The target is a tetratricopeptide TPR_1 repeat-containing protein from Cyclobacterium.

Target sequence: MSAQGLISLENTWKTHTNAGNNQFRTGCFMKALLFYEKALEIAKLINQHKEKCTKVSIPYIQIFVISCNNMANTYEELCKPEKTEKLLKRVVYFLLTLSEQGLVSSEVLHNEMRLSMINFTDYVKRNGLNQEETERLLLNIKNEVKLGGNLN

Starting minibinder: MKSLTAEEKMKLIEAVVKSDLSVEKKIALMFFIFYYGKPGFKPKSGYSKEELEKILEYYKKKI

Folding the sequences together gives this model.
Amino acid sequence: MSAQGLISLENTWKTHTNAGNNQFRTGCFMKALLFYEKALEIAKLINQHKEKCTKVSIPYIQIFVISCNNMANTYEELCKPEKTEKLLKRVVYFLLTLSEQGLVSSEVLHNEMRLSMINFTDYVKRNGLNQEETERLLLNIKNEVKLGGNLN
Amino acid sequence: MKSLTAEEKMKLIEAVVKSDLSVEKKIALMFFIFYYGKPGFKPKSGYSKEELEKILEYYKKKI
Repeated sequence: MSAQGLISLENTWKTHTNAGNNQFRTGCFMKALLFYEKALEIAKLINQHKEKCTKVSIPYIQIFVISCNNMANTYEELCKPEKTEKLLKRVVYFLLTLSEQGLVSSEVLHNEMRLSMINFTDYVKRNGLNQEETERLLLNIKNEVKLGGNLN
Repeated sequence: MKSLTAEEKMKLIEAVVKSDLSVEKKIALMFFIFYYGKPGFKPKSGYSKEELEKILEYYKKKI
């Protein structure tokens, strides 16, 4: 794809995102979702050309993350928790795949991952989705390590 | 756990997110998973590398 074609895709993404935002602000969540779905499809296309995006300064990471988060927020307003969670997981997975491509040290990647982890964690907490007794497990593991270390 | 695929890391992160840990501990553990197998990573206070590896082994058996 040409650099001009990518710039055109970014402009189309902005147009759909802004239209979705307008619908979301007025409480028209089904209409917002339709625009955000179009924006996400464009974000996927943009992310097929990461090297050219870097060359022309198109923020392909943020474009994908914003698109997913907009849909997640809309699904939450529509009381669709399974679809909301799937999109929050999609963001984290997207960032994981980027880290495998050698982008782990990028400051942008690190900051996006931190925000995505907080967002996913807050969603789980406010919806009462915690399922495990990990605090007790951690206490047991700390005791096992402490006893081993103390016997050195 | 010398290497983890992105899919394995995602399943471990999901297990941590859904745990009863504090938000601070969840974030620390999720970053340990995210950077797992990358050179130069050192765990922050609250958990040793040995402790984090035992936690990851526990969740790995569940996935």

All structures and binding outcomes here are computer predictions, not measurements.

## Variant 1: positions 19 and 31

Swapping S to T at position 19 and F to D at position 31 is predicted to be a large setback. In the parent, meaning the best design so far, loop residue S19 touches target T134, while F31 on helix 2 lies against target H110, M113, R114 and M117. The variant cannot be placed reliably. Trading that ring for a short, charged side chain is the likelier cause, though neither swap is tested alone.

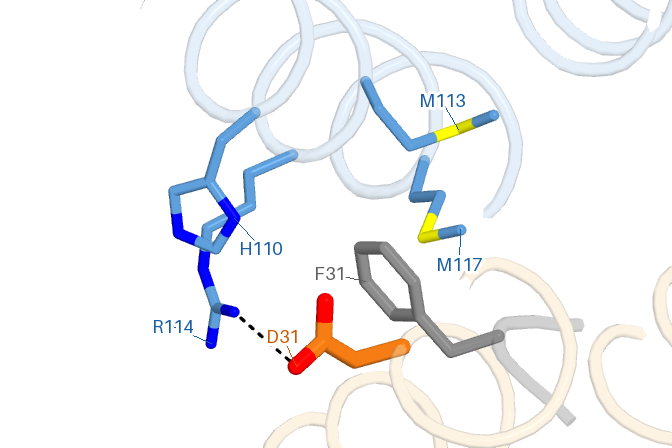
F to D at position 31, with the old side chain gray, the new one orange, and target H110, M113, R114 and M117 blue. Dashes in these pictures mark polar contacts in a single prediction; the text counts only contacts that most of the models share.

## Variant 2: positions 13 and 31

The computed binding call for I to L at position 13 with F to V at position 31 is a heavy loss. The parent's I13, on helix 1, meets target V92 and L96. Both swaps stay hydrophobic, yet no convincing complex forms, which suggests that shape and reach matter too.

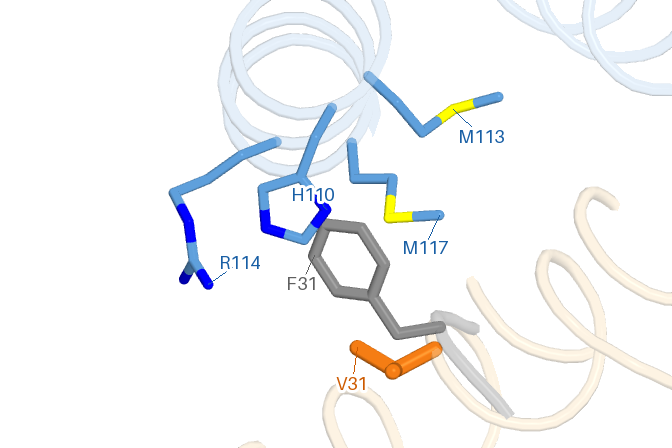
F to V at position 31, overlaid on the parent's pose beside target H110, M113, R114 and M117.

## Variant 3: positions 13, 27 and 31

The binder takes I to A at position 13, I to Q at position 27 and F to Y at position 31. Predicted binding declines steeply, and the pose becomes uncertain. Binder I27 normally covers target M117 and I118. Making it polar while shortening binder I13 could weaken the packing of both helices, but the tyrosine may also contribute.

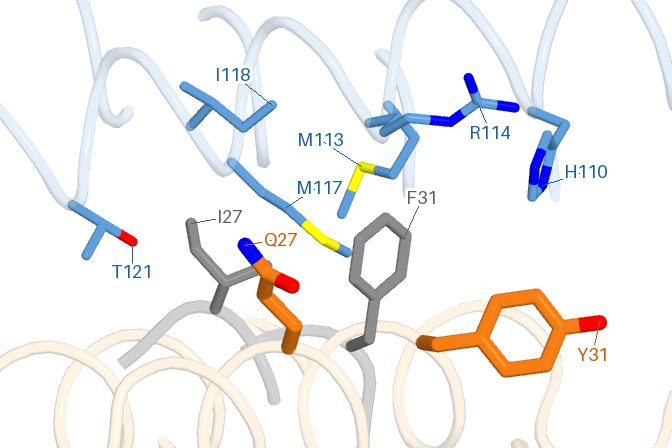
F to Y at position 31 and I to Q at position 27, near target H110, M113, R114, M117 and I118.

## Variant 4: positions 31, 34 and 38

Combining F to Y at position 31, F to Q at position 34 and K to S at position 38 is expected to be a major setback. The parent's F34 nests among target L96, S99, L109 and M113, whereas its K38 only grazes the target. Glutamine probably suits that mostly greasy site poorly, though there is no dependable structure to check.

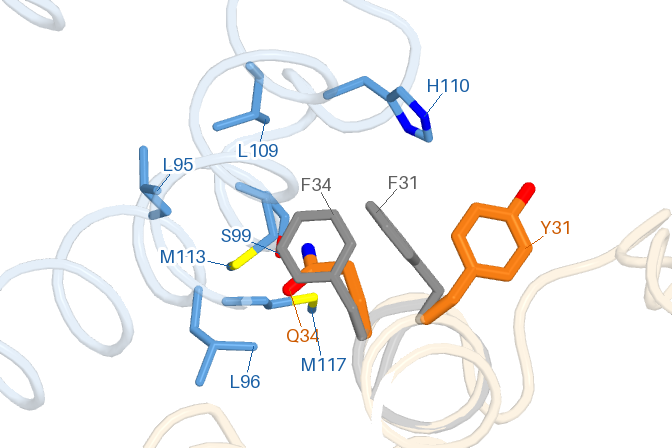
F to Q at position 34 and F to Y at position 31, overlaid on the parent's pose near target L96, L109, H110 and M113.

## Variant 5: positions 19 and 20

For S to L at position 19 with D to K at position 20, the modelled binding call is a loss. Binder L19 keeps target T134 and adds L138. However, the parent's D20 hydrogen-bonds to the backbone of target E132, T134 and E135, and lysine holds on only to E135. Those lost bonds may outweigh the new packing. Binder E51 also loses its salt bridge to target K142.

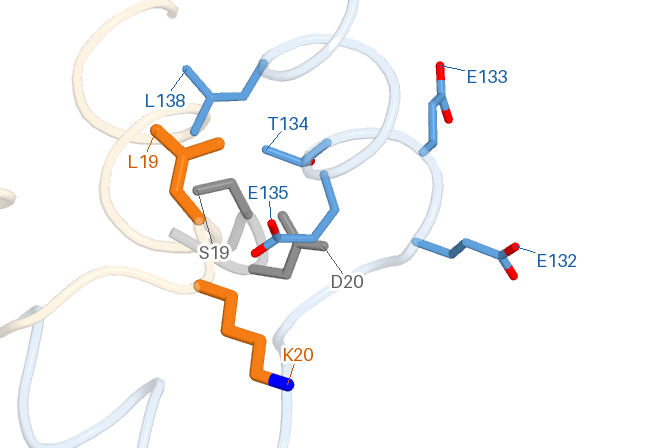
D to K at position 20 and S to L at position 19, beside target E132, E133, T134, E135 and L138.

## Variant 6: position 31

One swap is made: F to Y at position 31. The predicted outcome is a sharp decline. Tyrosine gains a hydrogen bond to target H110 but loses touch with target M113, and the bridge from binder E51 to target K142 disappears. The added hydroxyl seems to unseat the ring, and could by itself account for the results of variants 3 and 4.

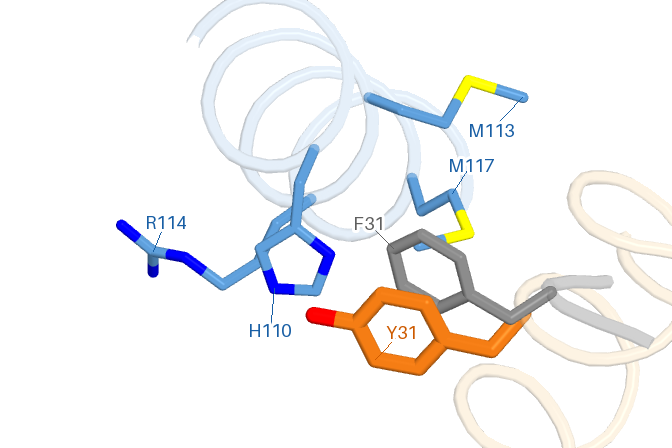
F to Y at position 31, with target H110, M113, R114 and M117.

## Variant 7: positions 17, 51 and 54

Swapping V to K at position 17, E to D at position 51 and K to R at position 54 is predicted to be a severe setback. No trustworthy pose results. The helix 3 swaps preserve the charges that pair with target K142 and E144 in the parent. Suspicion therefore falls more on position 17, where a charge replaces valine against hydrophobic target F120 and V124.

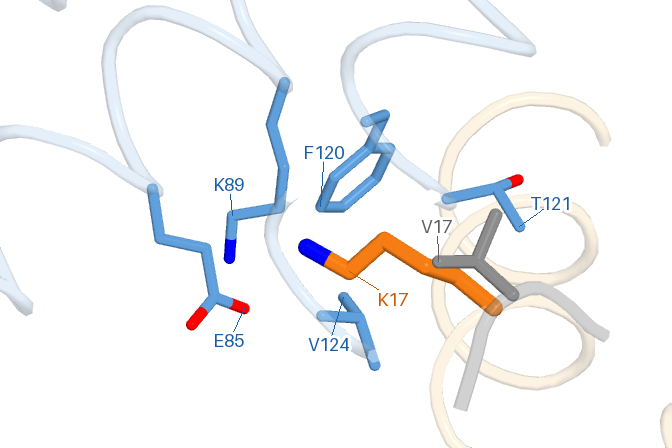
V to K at position 17, overlaid on the parent's pose near target E85, K89, F120, T121 and V124.

## Variant 8: positions 23 and 55

The computed call for V to D at position 23 with I to L at position 55 is a gain. Binder V23 hardly reaches target T121, while aspartate forms a salt bridge with target K125, despite the like charge of target D122 nearby. Binder position 55 shifts from target L138 and I141 to L137 and L138. The bridge is a plausible explanation, but either swap could contribute. Both enter the parent.

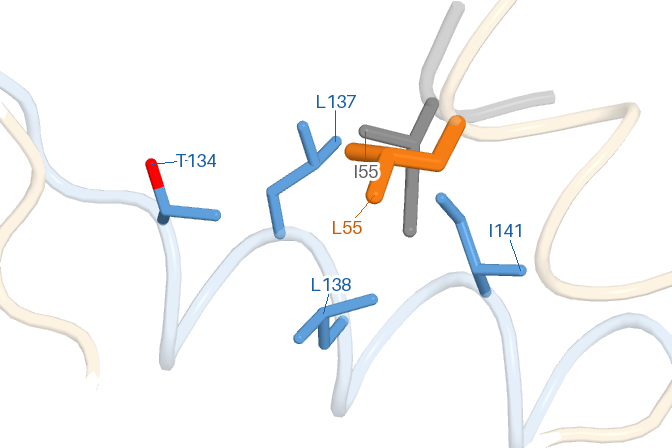
I to L at position 55, with target T134, L137, L138 and I141.

## Variant 9: position 43

A binder loop takes P to N at position 43, and predicted binding improves. Neither residue makes a lasting contact with the target, so contacts do not explain this. Removing proline may let the loop relax. The swap is carried forward.

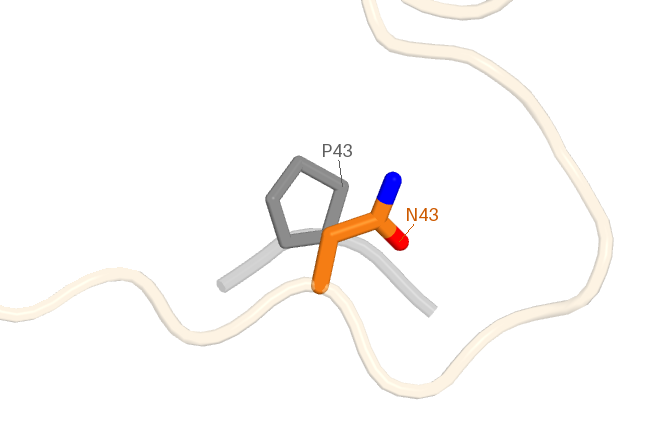
P to N at position 43, with the old binder overlaid on the new pose and no target residue close enough to draw.

## Variant 10: position 15

A to L at position 15 is expected to be a wash. This helix 1 position has no consistent target contact with either side chain, so the extra bulk apparently has nothing to grip. The parent keeps alanine.

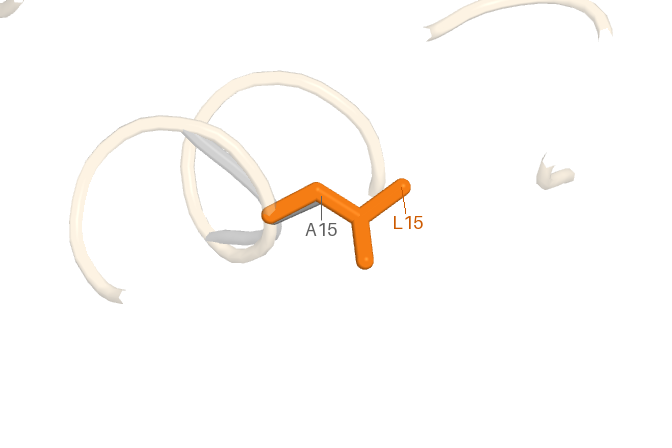
A to L at position 15, with no target residue near enough to show.

## Variant 11: positions 23 and 30

The modelled binding call for D to A at position 23 with M to I at position 30 is a large loss. Alanine removes the salt bridge to target K125. Binder I30 still meets target M117, but binder I27 and F31 no longer do. The missing charge, the branched side chain disturbing its neighbours, or both could be responsible.

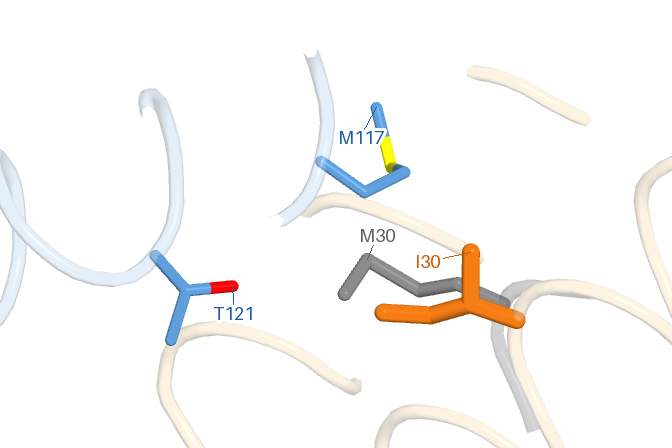
M to I at position 30, beside target M117 and T121.

## Variant 12: positions 13, 31 and 38

The binder receives I to A at position 13, F to N at position 31 and K to F at position 38. Predicted binding falls steeply, with no reliable placement. The first two swaps remove hydrophobic bulk from the interface. The third removes a lysine that, in the current parent, hydrogen-bonds to the backbone of target S99. Any of them may hurt.

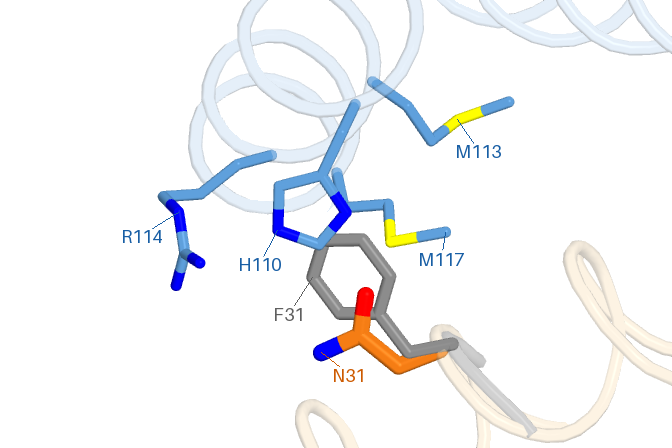
F to N at position 31, overlaid on the parent's pose beside target H110, M113, R114 and M117.

## Variant 13: positions 17, 27 and 34

Together, V to W at position 17, I to L at position 27 and F to I at position 34 are predicted to be a major setback. The complex is too uncertain to read. Tryptophan may crowd target F120 and V124, and isoleucine may underfill the site around target L96, L109 and M113.

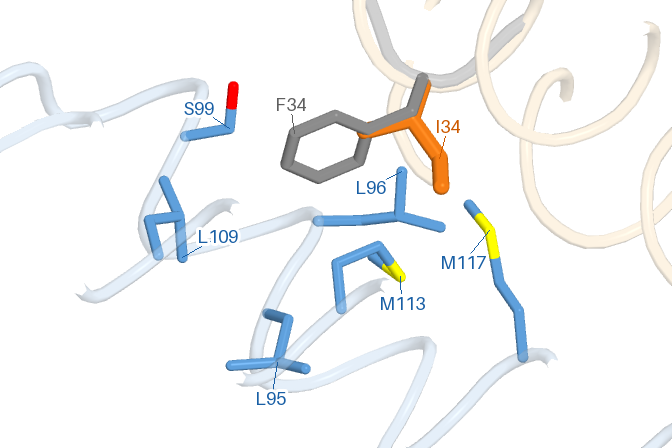
F to I at position 34, overlaid on the parent's pose among target L96, S99, L109 and M113.

## Variant 14: positions 13 and 23

For I to V at position 13 with D to W at position 23, the computed call is a heavy loss. Valine offers less surface to target V92 and L96, and tryptophan cannot form the salt bridge to target K125. Without a credible pose, both explanations remain guesses.

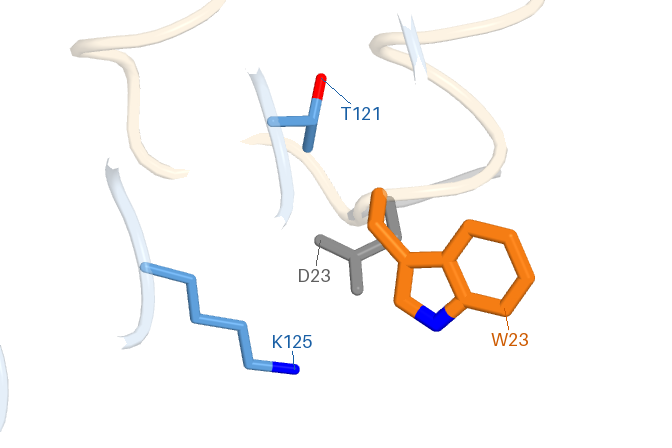
D to W at position 23, overlaid on the parent's pose near target T121 and K125.

## Variant 15: position 38

A single change is made: K to L at position 38. The expected outcome for binding is a large decline. Lysine rests against target S99 and hydrogen-bonds to its backbone, while leucine only brushes it. That polar contact at the rim appears to matter, and leucine's side chain has no donor to replace it.

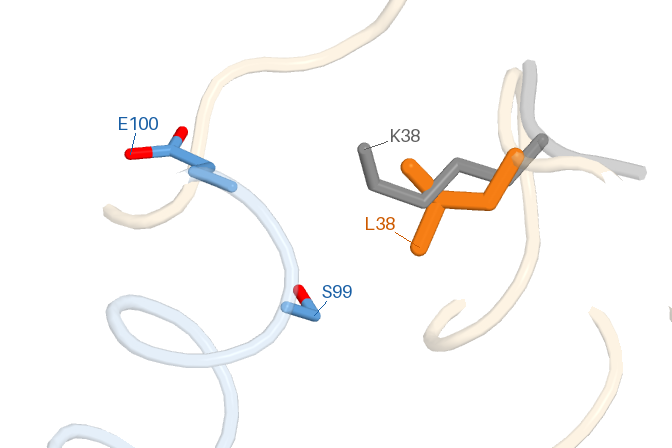
K to L at position 38, beside target S99 and E100.

## Variant 16: positions 15, 31 and 41

Swapping A to L at position 15, F to M at position 31 and F to Y at position 41 is predicted to be an improvement. Binder M31 retains target H110, M113, R114 and M117, probably because it is long, nonpolar and flexible. Binder V17 and D23 gain contact with target T121, although binder A6 loses a hydrogen bond to target E100. Binder L15 and Y41 make no steady target contact, and the leucine was neutral alone. Methionine is thus a reasonable candidate for the gain, but it is not isolated. All three swaps are kept.

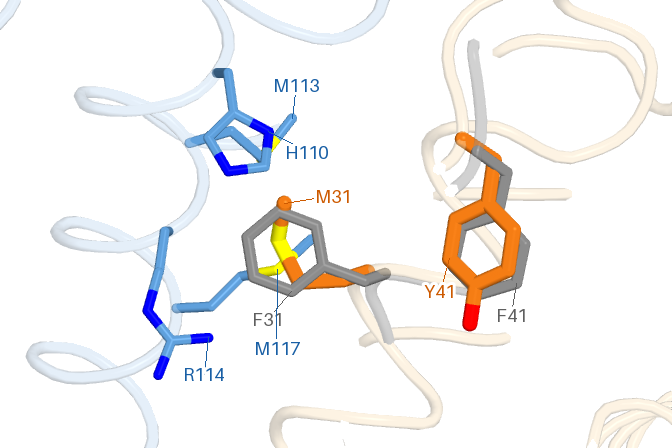
F to M at position 31 and F to Y at position 41, with target H110, M113, R114 and M117.

## Variant 17: positions 17, 30 and 31

The modelled call for V to F at position 17, M to L at position 30 and M to E at position 31 is a severe loss. No dependable pose emerges. Glutamate has roughly methionine's reach but would put a charge against target M113 and M117, and phenylalanine may be too large beside target F120.

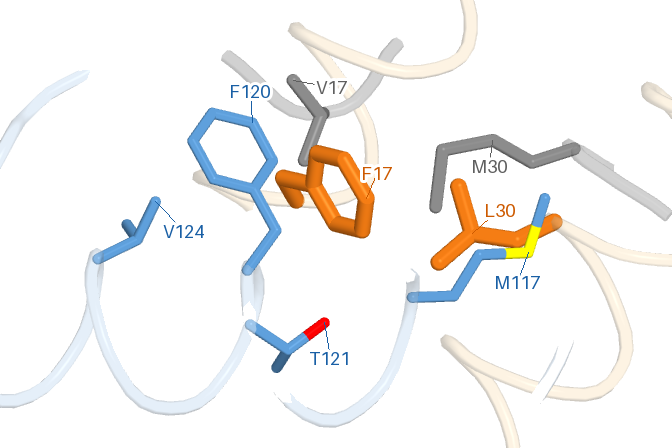
V to F at position 17 and M to L at position 30, near target M117, F120, T121 and V124.

## Variant 18: positions 7, 15 and 20

The binder takes E to A at position 7, L to I at position 15 and D to N at position 20. Predicted binding is essentially unchanged. Binder position 7 only skims target Y93, and position 15 stays out of steady contact. Asparagine removes a like-charge pairing with target E132 and makes hydrogen bonds with target N130 and E132, so the contacts do not explain the lack of gain. The parent stands.

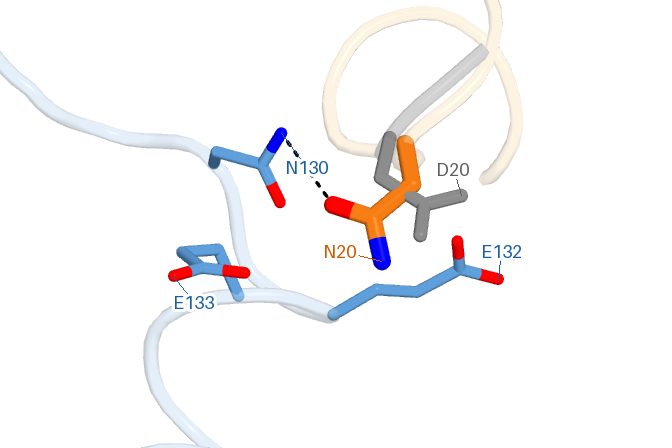
D to N at position 20, beside target N130, E132 and E133.

## What this target wants

The best design is variant 16, predicted to bind far better than the start. It inherits V to D at position 23, I to L at position 55 and P to N at position 43, and adds L15, M31 and Y41.

Final sequence: MKSLTAEEKMKLIELVVKSDLSDEKKIALMMFIFYYGKPGYKNKSGYSKEELEKLLEYYKKKI

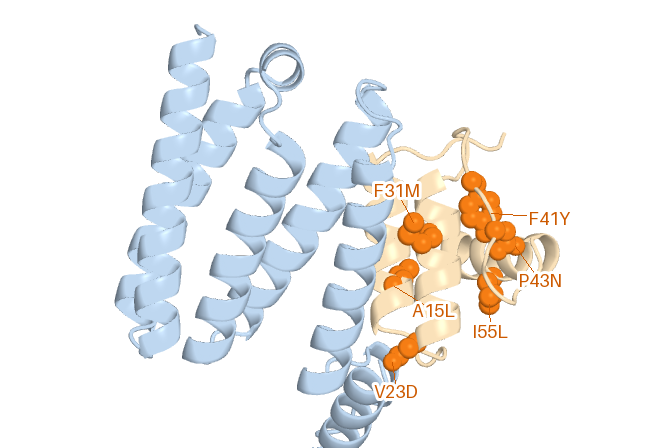
The final complex, with the target pale blue, the binder pale orange and side chains that differ from the start as orange spheres.

The predictions favor a closely fitted hydrophobic face on binder helices 1 and 2. Binder M10 and I13 cover target V92 and L96, binder V17 meets target F120 and V124, binder I27 and M30 meet target M117, and binder F34 sits among target L96, L109 and M113. The swaps tried at these positions come in combinations, so their individual needs are less certain. At binder position 31, methionine or phenylalanine is favored. Tyrosine alone is very costly, and every variant with a small, polar or charged residue there fares badly.

Around that face, the predictions favor binder D23 paired with target K125, and lysine over leucine at position 38, although its bond to target S99 is not a steady feature of the final model. Asparagine is preferred to proline at position 43, away from the interface. Helix 3 has no steady target contacts in the final model, and positions 7, 15 and 20 tolerate some change. The main things to avoid appear to be adding charge or polarity to the hydrophobic face and assuming that one greasy side chain can stand in for another.